# Variants of a minibinder against a Ferrimonas DUF413 protein

The target is a DUF413 domain-containing protein from Ferrimonas.

Target sequence: MSASQSFSCVQKFFDDRHFPRGFRRSGSFTITEADLLESCGFAMQELSEGKREPICPEEEAFVQFAQGARPAETQLEKIWAKYLKASKGKRIHTVGNAAPSTGGRAPAKSVAALTAE

Starting binder: SHMTRKEREDYLWDLAERKYYREIMRLENAYDYYMQLLMEGYNEEYQRKIDKIFAEYARLYKKMEREVERALQ

Predicted starting complex, target first:
Amino acid sequence: MSASQSFSCVQKFFDDRHFPRGFRRSGSFTITEADLLESCGFAMQELSEGKREPICPEEEAFVQFAQGARPAETQLEKIWAKYLKASKGKRIHTVGNAAPSTGGRAPAKSVAALTAE
Amino acid sequence: SHMTRKEREDYLWDLAERKYYREIMRLENAYDYYMQLLMEGYNEEYQRKIDKIFAEYARLYKKMEREVERALQ
């Protein structure tokens, strides 16, 4: 992101259901696109859902794009459109008692899961 | 004191990305080049090039995925 003020957020954006290995390792994004999506995607999602008020012209334009009033014109708008298209075309990763997903989370999450009983 | 499966998988993916770094960068540079041309004006030939590059990129990542899964066994 060229401007430190626009699309800023502390949270990294992830979509483990559609992209279980992340964006960079999905084959759907270049490294630059994946990095931008990770650093700006949470802000973009919140703006698109109306959970965050735009604070600059770039964010205002993004909201109009996300609502369908404008085509994707900026780099972030094109990345977000690509993300939506790529996620729509993917099967949702199976979530359940399948050992790999549950087992993969159990070592790190096992402390939290055990306490939640 | 021991690595989880997720941690081993991440490490193996790092190795695979280093192994294929030049091919990944070649495909990314080609993609960026034709995307820039396409943004200057839609052209079906440039779109076909982009689609082909993306297909190669996806096949490379599928190949890397198979190598990582094999190494995890």
């Amino acid at each position: 992101m060229s401007a430190s003020q626009s699309f800023s957020c502390v949270q990294k954006f992830f979509d483990d259901r559609h992209f279980p290995r992340g964006f960079r390792r999905s084959g759907s994004f270049t490294i630059t696109e994946a990095d931008l999506l990770e650093s700006c995607g949470f802000a973009m999602q919140e703006l698109s859902e109306g959970k965050r008020e735009p604070i600059c012209p770039e964010e205002e334009a993004f909201v109009q794009f996300a609502q369908g009033a404008r085509p994707a014109e900026t780099q972030l708008e094109k990345i977000w459109a690509k993300y939506l298209k790529a996620s729509k075309g993917k099967r949702i990763h199976t979530v359940g008692n399948a050992a790999p997903s549950t087992g993969g989370r159990a070592p790190a999450k096992s402390v939290a899961a055990l306490t939640a009983e | 004191s021991h690595m989880t499966r997720k941690e081993r998988e991440d490490y193996l993916w790092d190795l695979a990305e280093r192994k294929y770094y030049r091919e990944i960068m070649r495909l990314e540079n080609a993609y960026d080049y034709y995307m820039q041309l396409l943004m200057e004006g839609y052209n079906e030939e440039y779109q076909r090039k982009i689609d082909k590059i993306f297909a190669e990129y996806a096949r490379l990542y599928k190949k890397m995925e198979r190598e990582v899964e094999r190494a995890l066994q």

All structures and binding outcomes here are computed predictions, not measurements.

## E28->P

E28->P appears strongly detrimental to predicted binding. In the starting design, E28 on the binder's first helix rests against target T30 and I31 and hydrogen bonds to the I31 backbone. With proline there, no reliable complex emerges. Proline cannot make that bond and tends to distort a helix, and either effect could account for the loss.

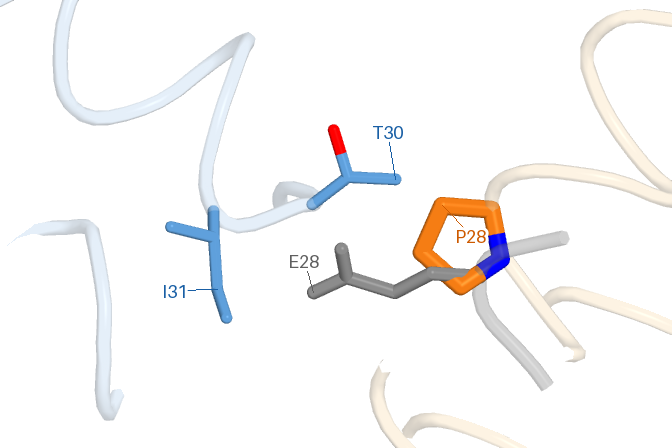
E28->P beside target T30 and I31, with the old side chain in gray, the new one in orange and target residues in blue. These views use one predicted model apiece and draw its polar contacts as dashes; only those that persist from model to model count as bonds in the text.

## D32->L

The predicted outcome of D32->L is no real change in binding. Binder D32, on the first helix, has no persistent partner, whereas leucine leans on target T32. Binder E28 also gains hydrogen bonds to target T32, and binder Y57 to the backbone of target I31. These added contacts bring no net advantage, so the swap is not kept.

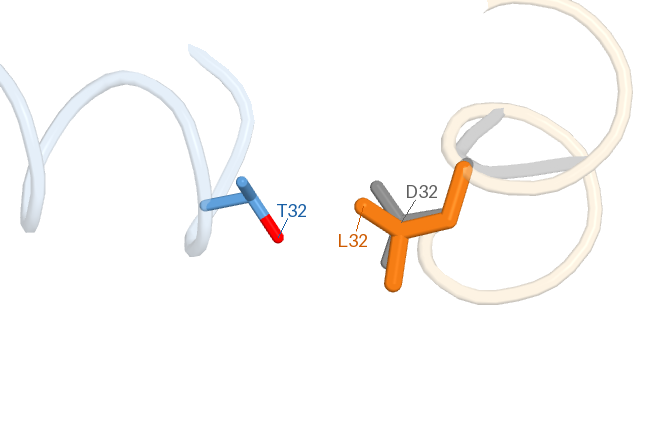
D32->L near target T32, with the old binder overlaid on the new pose.

## K6->R + K19->E

The K6->R + K19->E mutant should bind the target about as well as the running best does. Neither of these first-helix positions holds a lasting contact before or after, which probably explains why even a charge reversal is tolerated. The binder shifts on the target, but the starting design remains the running best.

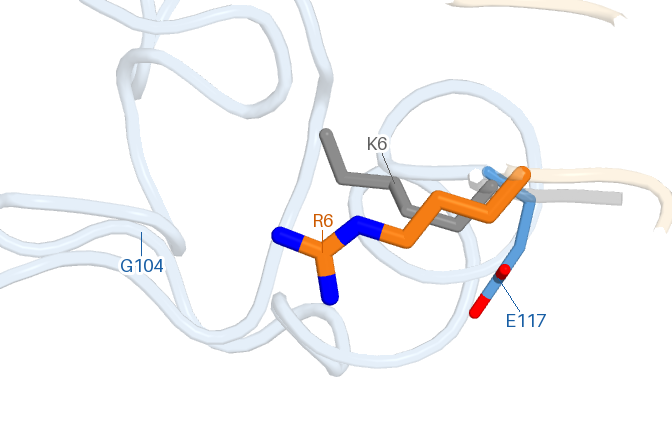
K6->R, drawn with target G104 and E117.

## Y31->D

Following Y31->D, modelled binding is sharply reduced. The tyrosine, on the binder's first helix, lies against target T30 and hydrogen bonds to target K82, while the variant cannot be placed with confidence. Aspartate could in principle pair with a lysine, but it likely lacks the reach and broad surface of the ring.

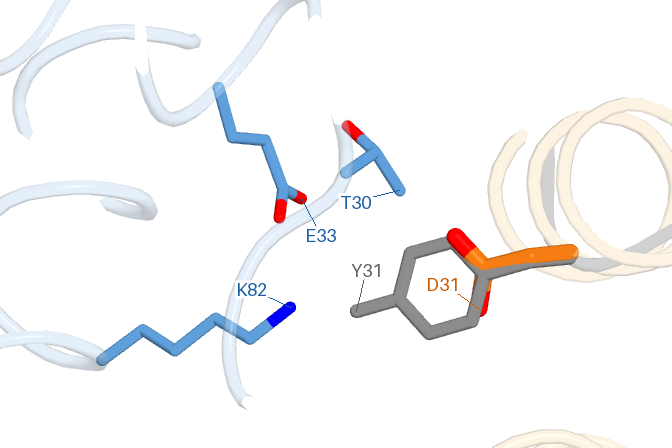
Y31->D overlaid on the earlier pose, with target T30, E33 and K82.

## F54->R

The F54->R variant shows much poorer predicted binding. F54, on the binder's second helix, sits against target S28, and with arginine no dependable binding mode remains. A flexible cation may be a poor substitute for a nonpolar ring on a target face already rich in basic residues.

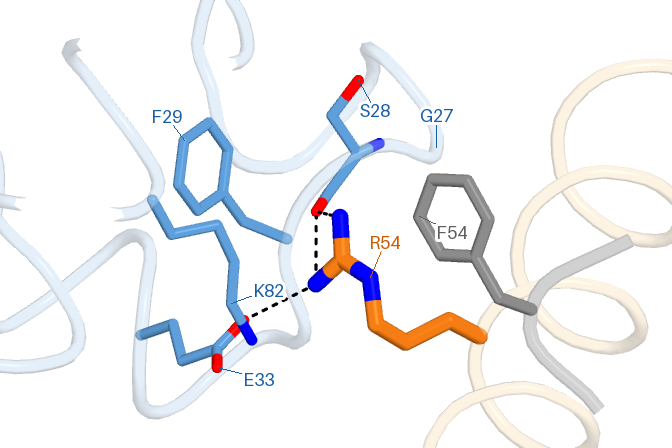
F54->R among target G27, S28, F29, E33 and K82.

## D14->Y + E17->D

D14->Y + E17->D appears highly detrimental to computed binding. On the binder's first helix, D14 forms a salt bridge with target R25, and E17 pairs with target R24 and R25. The variant has no well-defined position on the target. One swap removes a charge and the other shortens an acid's reach, so either could disrupt the pairing, and this variant cannot separate them.

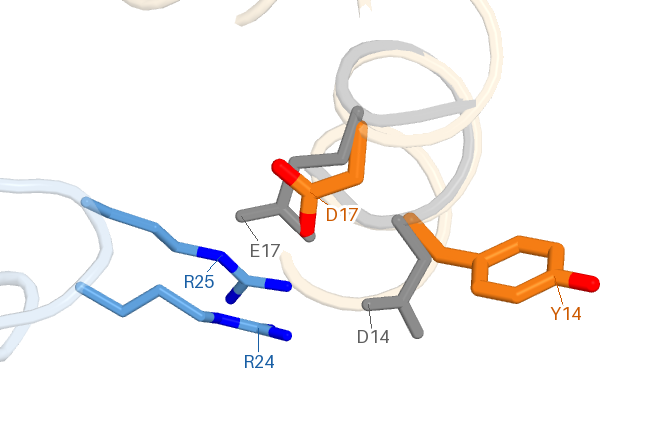
D14->Y + E17->D overlaid on the earlier pose, with target R24 and R25.

## D10->Q + M25->H

The expected outcome of D10->Q + M25->H is essentially unchanged binding. Binder D10 forms a salt bridge with target R25, which glutamine only grazes as the pose shifts. Binder position 25, further along the first helix, has no stable contact as either residue. The D10 bridge therefore seems dispensable, though the paired swap leaves some doubt. Neither swap is carried forward.

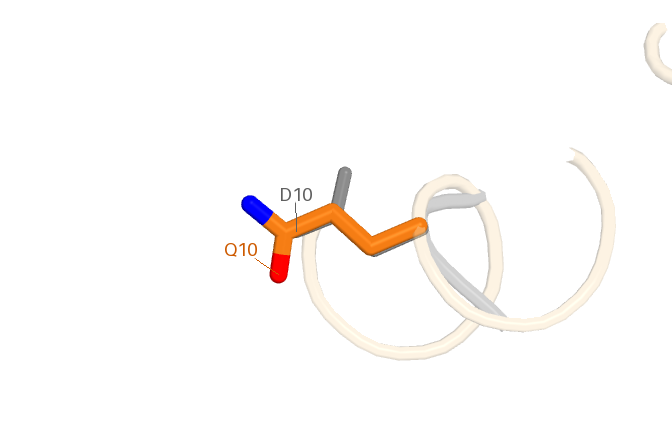
D10->Q with the old binder overlaid on the new pose and no target residue near enough to draw.

## E17->N

The E17->N mutant is expected to bind far less avidly than the running best. Binder E17 pairs with target R24 and R25, and the shorter, neutral asparagine yields no trustworthy complex. Because binder D14 is untouched this time, the loss belongs to position 17, where charge, length or both seem to matter.

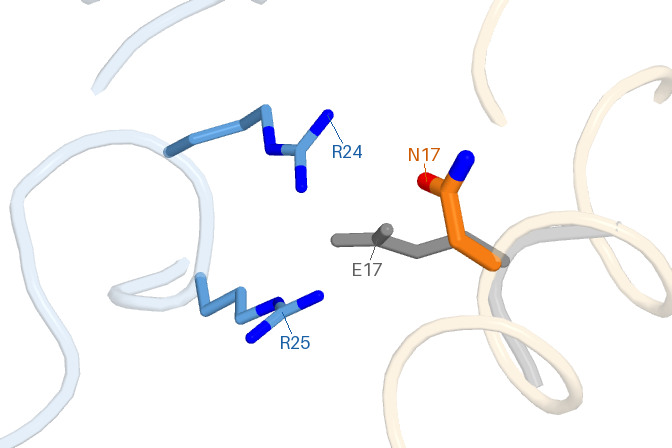
E17->N overlaid on the earlier pose, with target R24 and R25.

## Y57->N

Following Y57->N, predicted binding is greatly enhanced. The tyrosine, on the binder's second helix, covers target G27 and hydrogen bonds to the backbone of target F29. Asparagine hydrogen bonds to the backbone of each of these loop residues. A compact amide suits exposed backbone, since it can both donate and accept hydrogen bonds.

Elsewhere, binder E28 gains hydrogen bonds to the side chain and backbone of target T32, binder Y31 settles against that threonine, and binder F54 leaves target S28. The smaller residue may let the binder seat better along the loop. The E28 bonds alone are an unlikely cause, as they also appear with D32->L. This variant becomes the running best.

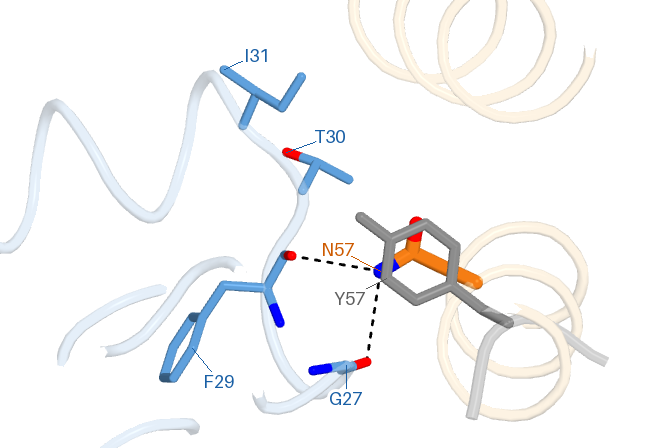
Y57->N beside target G27, F29, T30 and I31.

## E17->W + E28->R

The E17->W + E28->R variant shows far poorer modelled binding. In the running best, binder E17 pairs with target R24 and R25, while binder E28 nestles against target I31 and T32 and hydrogen bonds to them. With bulky, nonacidic replacements, no convincing complex forms. Each position has already proved sensitive to a single swap, so either could be responsible.

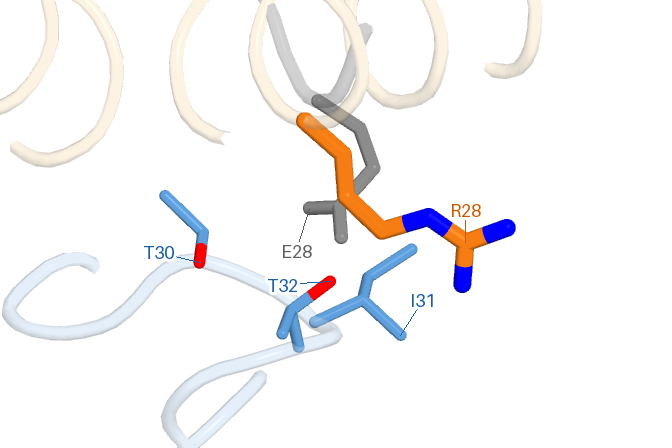
E28->R overlaid on the earlier pose, with target T30, I31 and T32.

## L38->M

L38->M appears severely detrimental to predicted binding. Binder L38, late in the first helix, only brushes target K78, yet methionine leaves the binder's placement uncertain. So faint a contact does not explain so large a loss.

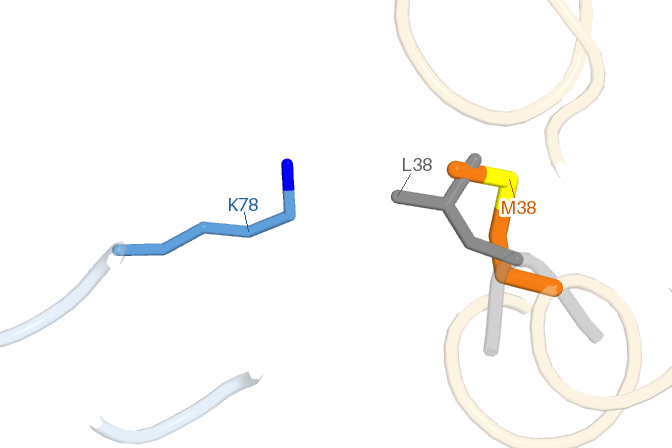
L38->M overlaid on the earlier pose, with target K78.

## Y31->Q

The computed outcome of Y31->Q is a large loss of binding. In the running best, binder Y31 spreads over target T30, T32 and E33 and hydrogen bonds to target E33 and Q75. Glutamine can also form hydrogen bonds, but gives no reliable complex. Together with Y31->D, this suggests that polar groups cannot replace the ring's size and flat surface.

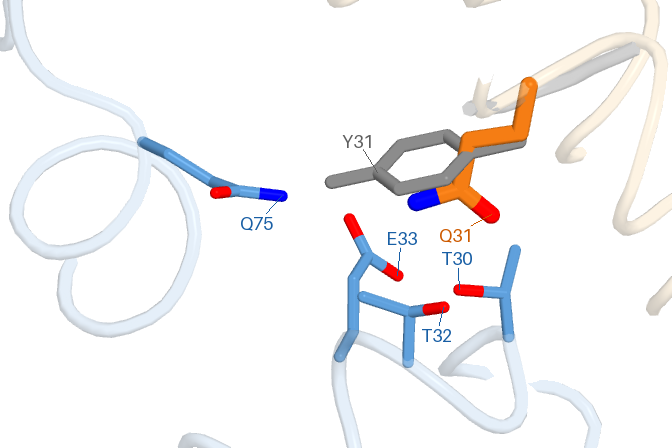
Y31->Q overlaid on the earlier pose, with target T30, T32, E33 and Q75.

## L38->P

The L38->P mutant is predicted to bind much less avidly than the running best. Leucine's glancing contact with target K78 disappears, and proline finds no lasting partner. Proline may disturb the helix, but methionine suits helices and also fares badly. An inference that fits both is that leucine's shape helps hold this end of the binder in place.

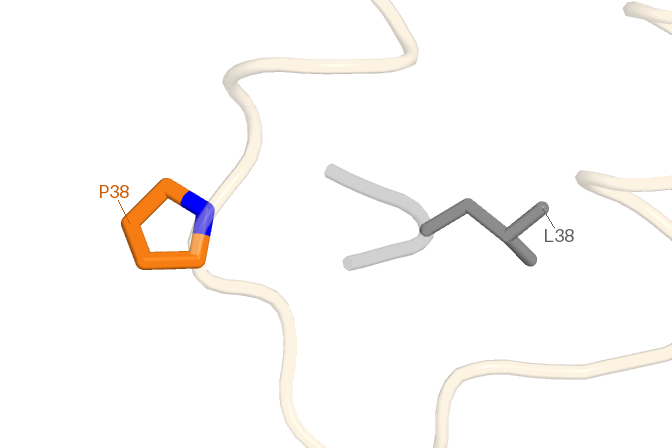
L38->P with the old binder overlaid on the new pose and no target residue within drawing range.

## D32->N

Following D32->N, modelled binding is enhanced. In the running best, binder D32 hydrogen bonds to target T32, and asparagine does the same, so the contacts do not explain the gain. Keeping a polar partner while shedding the charge may lower the cost of displacing water. Leucine, tried earlier without benefit, also removes the charge but cannot make that bond. D32->N joins Y57->N in the running best.

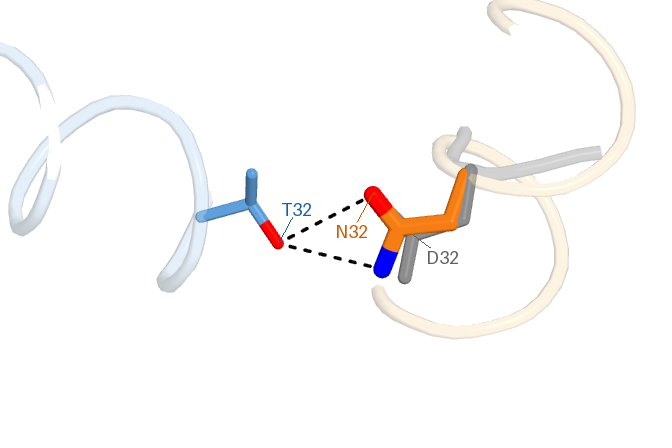
D32->N beside target T32.

## E28->N + N43->E

The E28->N + N43->E variant shows better predicted binding. Binder N28 keeps glutamate's hydrogen bonds to the target I31 and T32 backbone and the T32 side chain, and adds a bond to target T30. It still rests on target I31, while binder N32 takes over the packing against target T32. Binder Y31 loses its hydrogen bond to target E33.

Position 43, in the binder's loop, makes no sustained contact as either residue. The contacts point toward N28, but neither swap is tested alone, so the gain belongs to the pair. Both are carried forward.

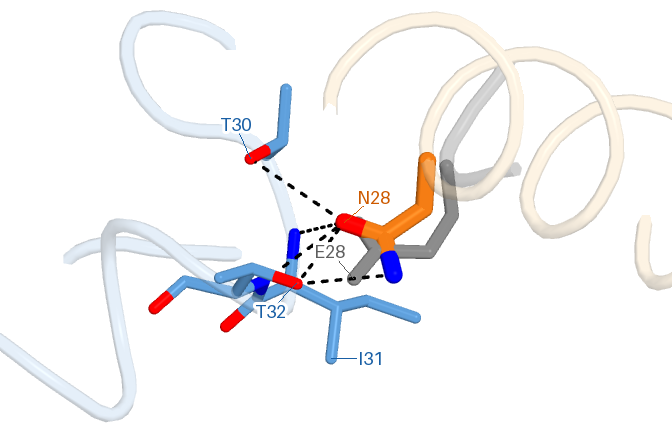
E28->N beside target T30, I31 and T32.

## D10->E

D10->E appears inconsequential for predicted binding. The longer acid keeps the salt bridge to target R25, while binder D14 loses its own. The neighboring acids may compete for the same arginine. The swap is not kept.

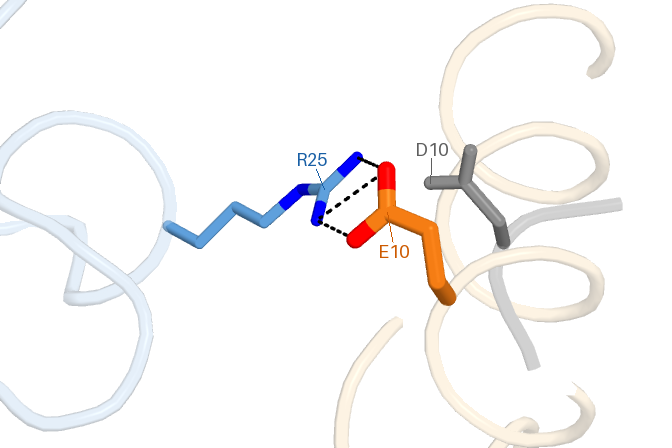
D10->E beside target R25.

## Y57->N + D32->N + E28->N + N43->E

The best design overall carries these swaps and is predicted to bind far better than the start, with a confidently modelled interface.

Final binder: SHMTRKEREDYLWDLAERKYYREIMRLNNAYNYYMQLLMEGYEEEYQRKIDKIFAENARLYKKMEREVERALQ

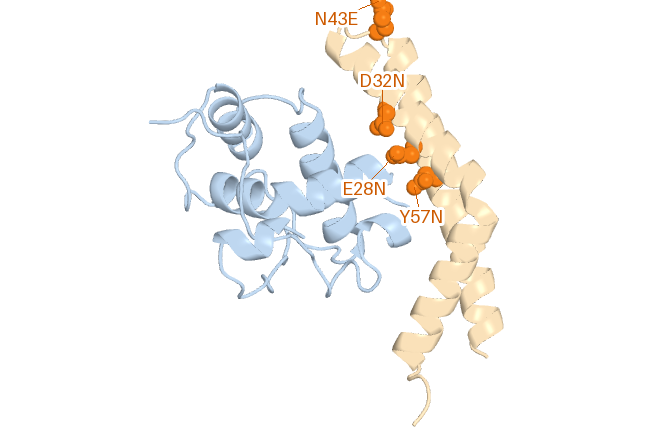
The whole final complex, with the target in pale blue, the binder in pale orange and side chains that differ from the start as orange spheres.

## What this target wants from a binder

The predictions favor small, neutral amides along the target stretch from G27 to T32. Binder N57 bonds to the loop backbone and brings the largest gain, and binder N32 engages target T32. Binder N28 bonds across target T30, I31 and T32, although its benefit is seen only alongside N43->E.

They also favor acids facing target R24 and R25, most clearly glutamate at binder position 17. Binder D10 and D14 add salt bridges, with position 10 tolerating change. Rings are preferred at binder Y31, which lies over target T30, T32 and E33, and at binder F54, which ends up against target T30, E33 and K82. Binder W13, Y61 and E65 also contact the target's arginines, but no variant tests them.

The predictions argue against proline at binder positions 28 and 38, asparagine at 17, smaller polar residues at 31 and arginine at 54. Binder L38 is best kept despite its minimal contact, since even methionine there sharply lowers predicted binding.